An alanine on one helix of the target, a DUF968 domain-containing protein from Xanthomonas, meets all three CDR loops of the starting nanobody. Nearby, another helix presents glutamates and an arginine.

Target sequence: MRHSTGTPTAEEVARFELSKEGPCMACVVRMAAGLLPQHLVVVGCDYNHCKSGNRRRGHLLGYALCVWHHRAHPMPRQTTSSTRDRYGPSLMDGSALFHGTYGSDDELIALQTEWIERQLVMA

Starting nanobody: QLQLVESGGGLVQAGGSMRLSCAASGTSSFLSMGWHRQAPGKQRELVAKIVLKKAYYDDSVKGRFTISRDNTKNTVYLQMNSLKVEDTAVYYCAAIDMRDPTPEYWGQGTQVTVSS

Folding the sequences together gives this model.
């Protein structure tokens, strides 16, 4: 860690903040598959910290997930069942099912990183 | 500027096979690459796409068509076997940029004609 001090770098903090303000990576994958309309992609997310993250410089690697995909919290005025029908499986439905549906942690981290790089170029 | 260039279309007899290719210019990373088709008088429909590493197929082609992707060349392929007259259409390559998934990029299309 930089981490003999325990303090994340400015770059790691920026990743957290930008990711949480942006779209859910599982929603984006489901939209790309044609299974979720673009306007239903959730913006404003939790940050899913990956257990096997790269320890050299990015031990805080992760990606944004909406409250449904991260914690199985149903969408407003919907049941768990109807939320799952619309948004697909949550991480809480099992990590094998989740990753088989949306991609590996490494793939979702890469998707998040590409989205962030676009935001930084546009800023 | 990003361009998608299809190749491999043409005329084939029913029961035959054909392979379509679509190369993306530039160095972009793509969230998805895939194929749609439009038959005369019909709406454009998904045939197959790869999102990250997972392939999706329309039910009408499942088992007969295989999509594959070469990320080192930014190229997607569609192997079409057991072709039917109903597969006659203009086939369009489509891609979604990983950095900006809002606009879907489209090729010009390639004609596939399956004769009985």
């Amino acid at each position: 860690m930089r981490h003999s001090t325990g303090t994340p770098t400015a770059e790691e903090v920026a990743r957290f903040e930008l990711s949480k303000e942006g779209p859910c990576m599982a929603c984006v994958v489901r939209m790309a598959a044609g299974l979720l309309p673009q306007h239903l992609v959730v913006v404003g997310c939790d940050y899913n910290h990956c257990k096997s993250g790269n320890r050299r410089r990015g031990h805080l690697l992760g990606y944004a997930l909406c409250v449904w995909h991260h914690r199985a919290h149903p969408m407003p005025r919907q049941t768990t069942s109807s939320t799952r029908d619309r948004y697909g499986p949550s991480l809480m439905d099992g990590s094998a099912l989740f990753h088989g549906t949306y991609g590996s942690d490494d793939e979702l981290i890469a998707l998040q990183t590409e989205w962030i790089e676009r935001q930084l170029v546009m800023a | 500027q990003l361009q998608l260039v299809e190749s491999g279309g043409g005329l084939v007899q029913a029961g035959g096979s054909m392979r379509l290719s679509c190369a993306a210019s530039g160095t972009s990373s793509f969230l998805s690459m895939g194929w749609h088709r439009q038959a005369p008088g019909k709406q454009r429909e998904l045939v197959a796409k790869i999102v990250l590493k997972k392939a999706y197929y329309d039910d009408s082609v499942k088992g007969r068509f295989t999509i594959s992707r070469d990320n080192t060349k930014n190229t997607v392929y569609l192997q079409m076997n057991s072709l039917k007259v109903e597969d006659t259409a203009v086939y369009y390559c489509a891609a979604i940029d990983m950095r900006d998934p809002t606009p879907e990029y489209w090729g010009q299309g390639t004609q596939v004609t399956v004769s009985s």

All structures and mutation effects here come from computer prediction, and none is measured. Each variant is made from the template, the best design so far, and judged against it. Mutated residues belong to the nanobody, which is numbered sequentially rather than by an antibody scheme.

Q: Ser29 in CDR1 grazes target Glu114, and Lys54 in CDR2 hydrogen-bonds to the backbone of target Gly100. Judge serine 29 to aspartate with lysine 54 to valine: does predicted binding drop?

A: Yes, it drops, and no reliable pose emerges. Aspartate may repel Glu114, and valine's side chain cannot hydrogen-bond, so either could be responsible.

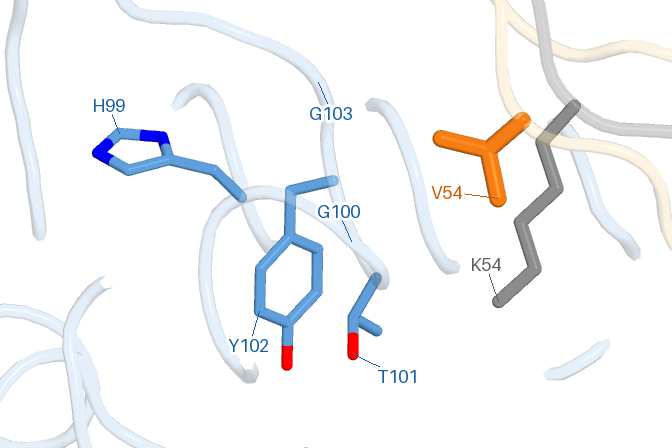
Lysine 54 (gray) to valine (orange), with target His99 through Gly103 in blue. Dashes in these pictures mark polar contacts in a single prediction; the discussion ignores those that don't recur across predictions.

Q: Leu52 in CDR2 rests against target Glu107. Does leucine 52 to isoleucine tend to improve or spoil binding?

A: It is predicted to spoil it badly, leaving the pose uncertain. Branching nearer the backbone may fit poorly in this template's loop.

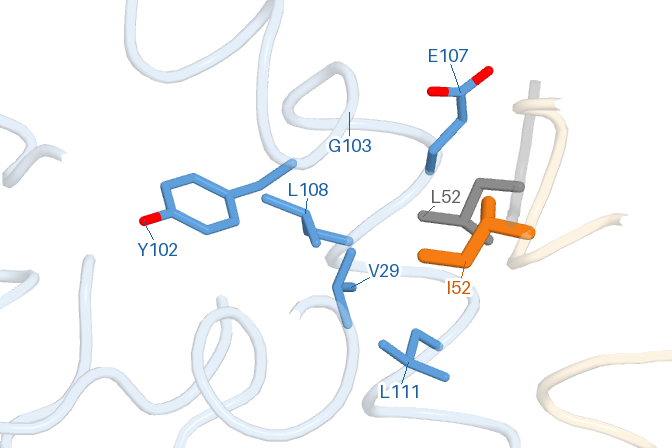
Leucine 52 to isoleucine, near target Val29, Glu107 and Leu111.

Q: Thr102 in CDR3 just brushes target Gln38. What verdict would you give threonine 102 to asparagine?

A: Unfavourable; predicted binding goes down, with no dependable pose. So faint a contact does not explain the loss.

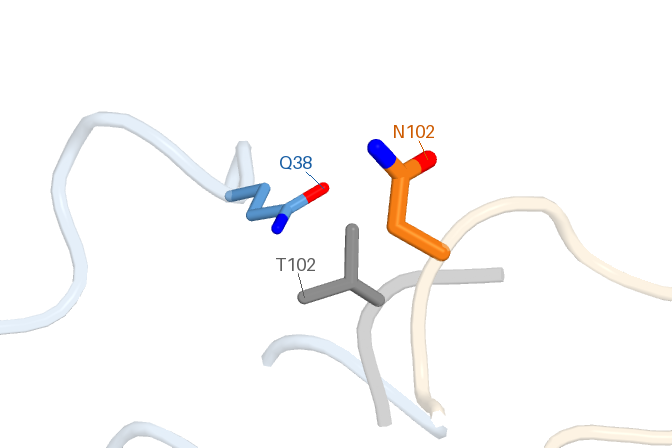
Threonine 102 to asparagine, beside target Gln38.

Q: Phe30 in CDR1 makes no lasting target contact. What is the predicted binding consequence of phenylalanine 30 to leucine?

A: Improvement. Leu30 joins the template. It has no lasting contact either, so the benefit may come through the shape of CDR1.

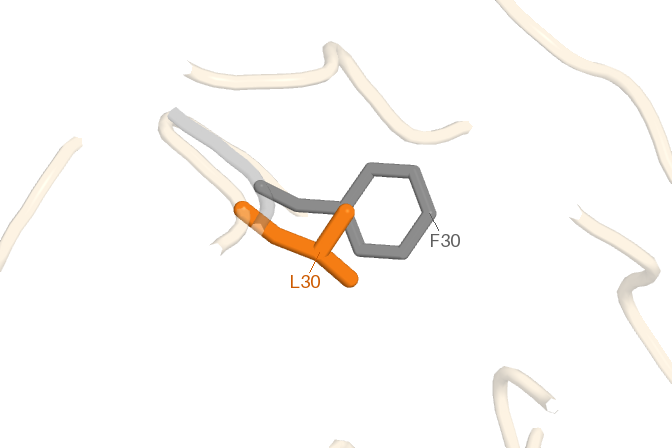
Phenylalanine 30 to leucine, with no target residue close enough to draw.

Q: Lys49 in CDR2 hydrogen-bonds to the backbone of target Ala32 and leans on Ala33. Give me a call on lysine 49 to phenylalanine: keep, cut, or indifferent?

A: Cut; modelled binding worsens sharply. The ring lies against target Val29, Ala32 and Ala33 in a different pose. Nonpolar contact apparently cannot replace the hydrogen bond.

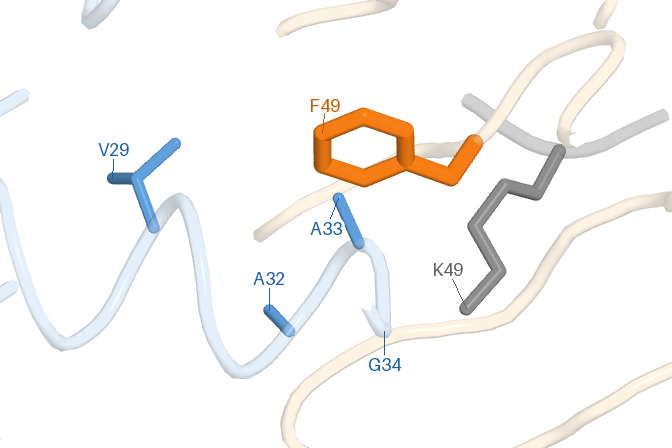
Lysine 49 to phenylalanine, by target Val29, Ala32 and Ala33.

Q: Lys53 in CDR2 forms a salt bridge with target Glu107, and Pro101 in CDR3 sits against target Val28. Judge lysine 53 to tyrosine with proline 101 to leucine: does predicted binding drop?

A: Yes, steeply. Tyr53 bonds to the backbone of target His99 and touches Gly103 and Glu107, while Leu101 still meets Val28. However, Glu107 loses both its salt bridge and its contact with nanobody Leu52. These losses, or a loop loosened without proline, may explain the fall.

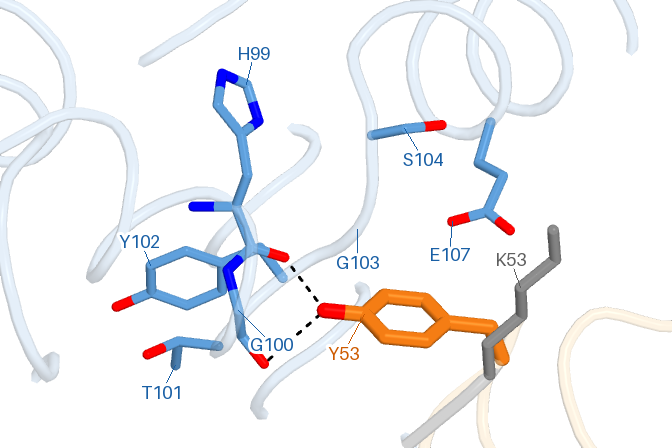
Lysine 53 to tyrosine, near target His99, Gly103 and Glu107.

Q: Tyr56 in CDR2 lies against target Ala33. Would tyrosine 56 to leucine improve or spoil binding?

A: It is predicted to spoil it severely, and the pose is unresolved. Leucine may lack the reach or flat face needed to cover the alanine.

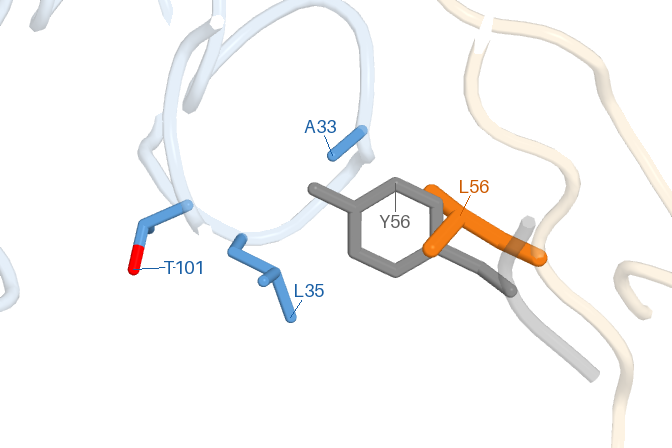
Tyrosine 56 to leucine, near target Ala33, Leu35 and Thr101.

Q: At the same contact with target Ala33, what verdict would you give tyrosine 56 to asparagine?

A: Very unfavourable; predicted binding plunges, again without a reliable pose. Since nonpolar and polar replacements both suffer, the ring itself probably matters.

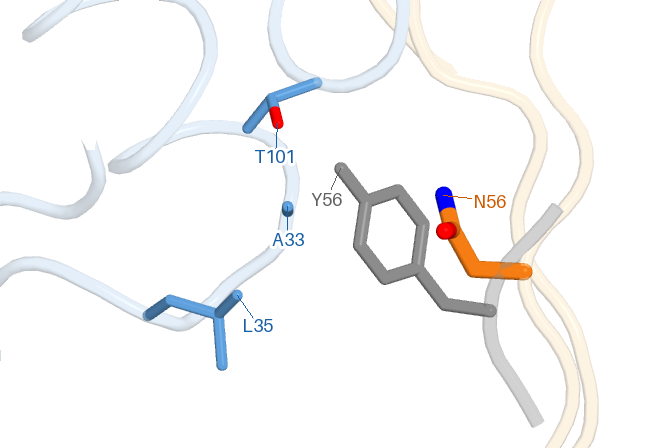
Tyrosine 56 to asparagine, near target Ala33, Leu35 and Thr101.

Q: Met98 in CDR3 nestles against target Leu111 and Glu114. Briefly, what is the predicted binding consequence of methionine 98 to tyrosine?

A: Steep decline. No trustworthy pose remains, perhaps because a rigid ring cannot fit where flexible methionine does.

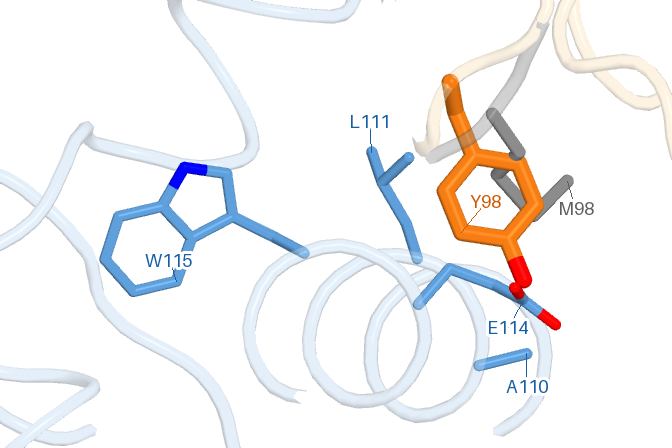
Methionine 98 to tyrosine, overlaid on the template's pose by target Leu111 and Glu114.

Q: Asp97 in CDR3 has no regular partner on the target. Your call on aspartate 97 to serine: keep, cut, or indifferent?

A: Keep; predicted binding improves, and Ser97 enters the template. Serine also lacks a partner, so contacts do not explain the gain.

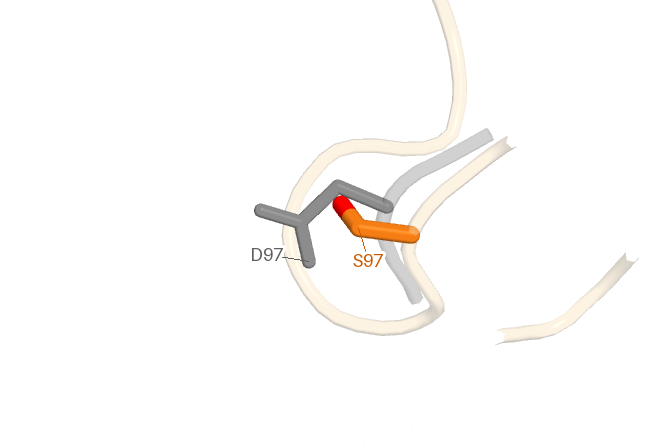
Aspartate 97 to serine, with no target residue in drawing range.

Q: Arg99 in CDR3 lies along target Glu114 and Arg118. Judge arginine 99 to tyrosine: does predicted binding drop?

A: Yes, it drops far, and the pose becomes uncertain. A long, positive side chain probably suits the glutamates of this helix better than a neutral ring.

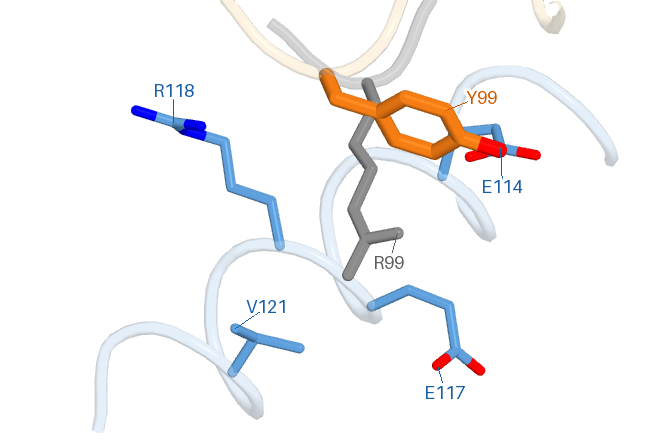
Arginine 99 to tyrosine, overlaid on the template's pose by target Glu114, Glu117 and Arg118.

Q: Ser28 in CDR1 has no stable target contact, and Lys54 now only skims target Gly100 and Thr101. Does serine 28 to isoleucine with lysine 54 to arginine improve or spoil binding?

A: The pair is predicted to spoil it greatly, with no settled pose. Arginine may crowd the target loop, or isoleucine may disturb CDR1; their effects cannot be separated.

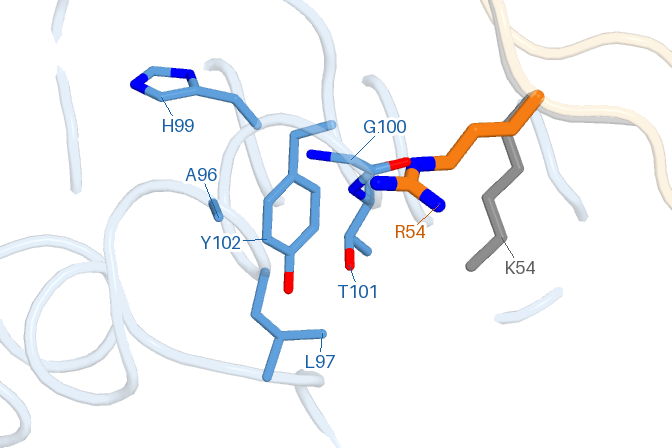
Lysine 54 to arginine, overlaid on the template's pose by target Gly100 and Thr101.

Q: Ile96 in CDR3 presses on target Ala32. What verdict would you give isoleucine 96 to proline?

A: Strongly unfavourable; computed binding falls. The pose shifts, and Pro96 merely grazes target Arg118. Nanobody Leu31 gains target Val28 and Val29, Leu52 trades Glu107 for Val29, and Arg99 and Asp100 stop resting against Arg118. Proline's constrained backbone probably reshapes CDR3.

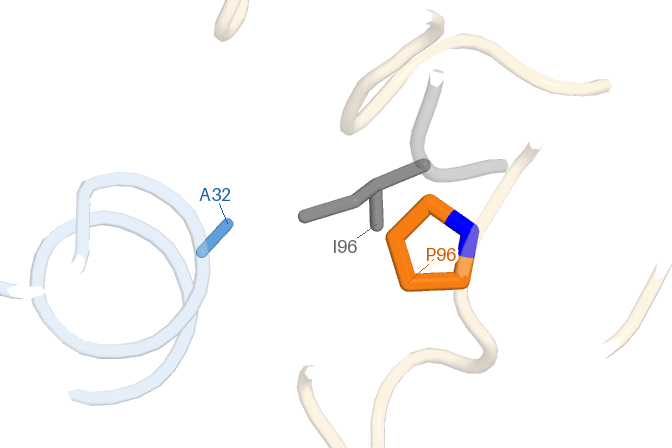
Isoleucine 96 to proline, beside target Ala32.

Q: Ser29 lightly touches target Glu114, as Lys54 does target Gly100 and Thr101. What is the predicted binding consequence of serine 29 to lysine with lysine 54 to asparagine?

A: Improvement. Both mutations join the template. Lys29 forms a salt bridge with Glu114, and Asn54 hydrogen-bonds to the backbones of Gly100 and Thr101. Each turns a glancing contact into a specific one, so either or both may help.

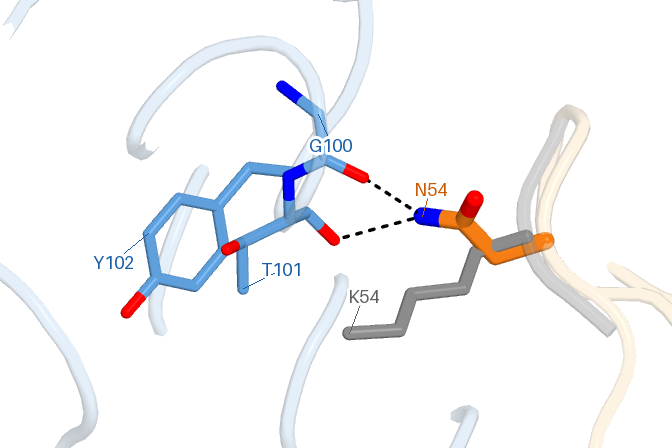
Lysine 54 to asparagine, by target Gly100, Thr101 and Tyr102.

Q: Ala55 in CDR2 makes no consistent target contact. Give me a call on alanine 55 to proline: keep, cut, or indifferent?

A: Indifferent; predicted binding is about flat, and the template retains alanine. Proline gains no contact, and the loop seems to tolerate it.

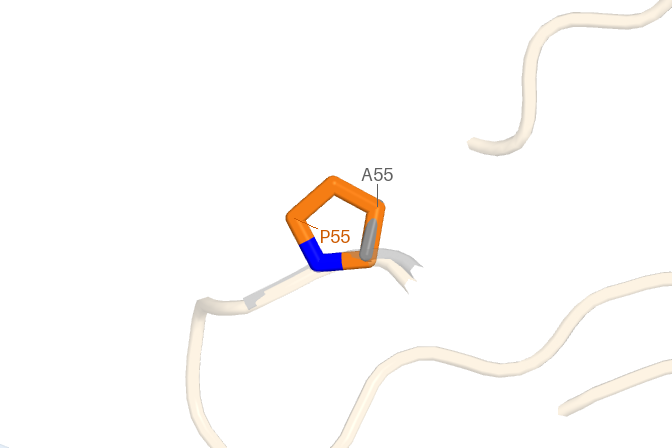
Alanine 55 to proline, with no target residue near enough to show.

Q: Asn54 bonds to the backbone of target Gly100 and Thr101, while Met98 touches target Ala110, Leu111 and Glu114. Judge asparagine 54 to lysine with methionine 98 to lysine: does predicted binding drop?

A: Yes, it drops. Lys54 only skims the loop, and Lys98 keeps Leu111 and Glu114 but loses Ala110. The cost may lie in the missing hydrogen bonds, a charge beside nonpolar Leu111, or both.

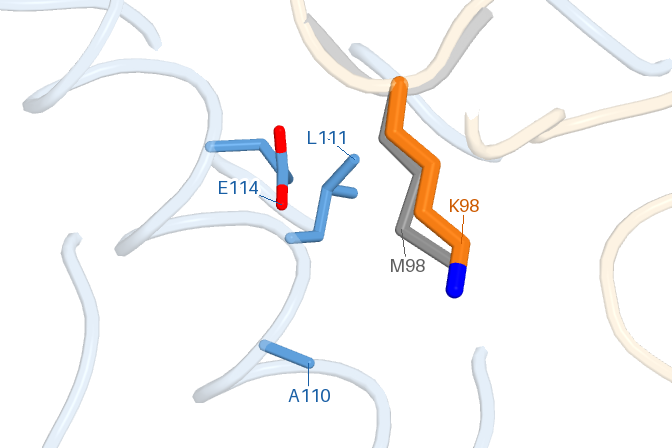
Methionine 98 to lysine, by target Ala110, Leu111 and Glu114.

Q: Lys49 still bonds to the backbone of target Ala32 and touches Ala33. Does lysine 49 to methionine tend to improve or spoil binding?

A: It is predicted to spoil it badly. Met49 scarcely reaches either alanine, although nanobody Val51 gains target Val29, and Tyr56 gains target Leu35 and a bond to the Thr101 backbone. Methionine resembles lysine in shape but, like phenylalanine, lacks its amino group, which suggests that this group is what counts.

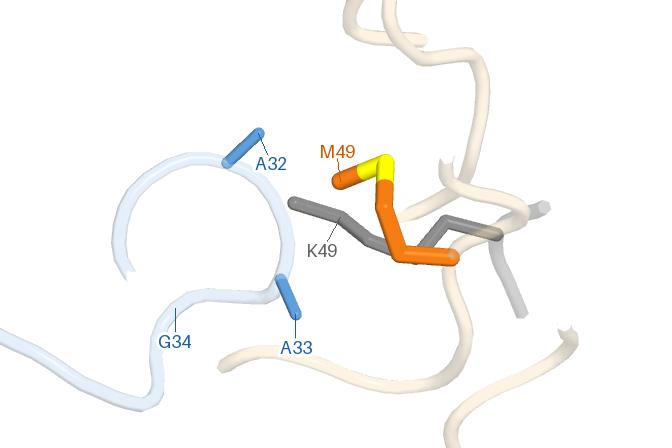
Lysine 49 to methionine, by target Ala32, Ala33 and Gly34.

Q: Asn54 holds the target backbone at Gly100 and Thr101, and Asp100 in CDR3 forms a salt bridge with target Arg118. What verdict would you give asparagine 54 to threonine with aspartate 100 to phenylalanine?

A: Very unfavourable; predicted binding goes far down. Thr54 bonds only to Gly100. Phe100 reaches target Pro23, Val28, Leu111 and Trp115, while nanobody Pro101 leaves Val28 for Arg118, bonding to it through its backbone. The new contacts apparently cannot offset the lost ones, though neither mutation is tested alone.

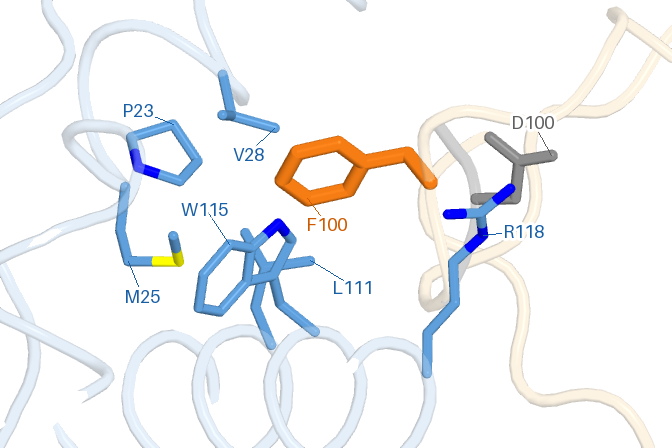
Aspartate 100 to phenylalanine, among target Pro23, Val28, Leu111, Trp115 and Arg118.

Q: Leu52 still rests on target Glu107. What is the predicted binding consequence of leucine 52 to isoleucine in the present template?

A: Negligible. The template keeps leucine. Ile52 touches target Val29 as well as Glu107. The same mutation is very damaging in the starting design, so the intervening changes may make the interface more forgiving.

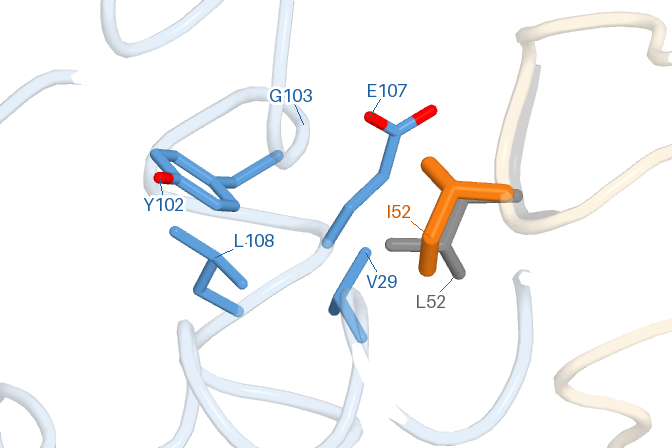
Leucine 52 to isoleucine, near target Val29 and Glu107.

The best design combines serine 29 to lysine, phenylalanine 30 to leucine, lysine 54 to asparagine and aspartate 97 to serine. It is predicted to bind far better than the start, with a confidently modelled interface.

Final nanobody: QLQLVESGGGLVQAGGSMRLSCAASGTSKLLSMGWHRQAPGKQRELVAKIVLKNAYYDDSVKGRFTISRDNTKNTVYLQMNSLKVEDTAVYYCAAISMRDPTPEYWGQGTQVTVSS

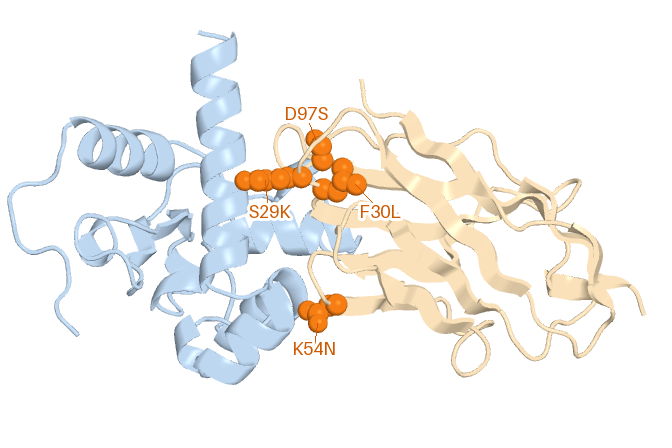
The final complex, with the target pale blue, the nanobody pale orange and the mutated side chains as orange spheres.

Around target Ala32 and Ala33, the predictions favour a nonpolar cover made of nanobody Leu31, Val51, Ile96 and aromatic Tyr56, with Lys49 donating a hydrogen bond to the backbone. Nanobody Pro101 extends this cover to target Val28, flexible Met98 fits against target Leu111, and Leu52 rests on target Glu107.

Along the charged helix, they favour opposite charges: nanobody Lys29 and Arg99 for target Glu114, and Asp100 for target Arg118. The target loop at Gly100 and Thr101 appears to suit a short amide at position 54, although Asn54 and Lys29 are supported only as a pair. Away from direct contact, leucine is preferred to phenylalanine at 30, and serine to aspartate at 97.

The predictions discourage nonpolar replacements for Lys49, loss of the ring at 56, proline at 96, and tyrosine at 98 or 99. They also disfavour the variants that gain nonpolar contact while giving up a salt bridge or a backbone hydrogen bond.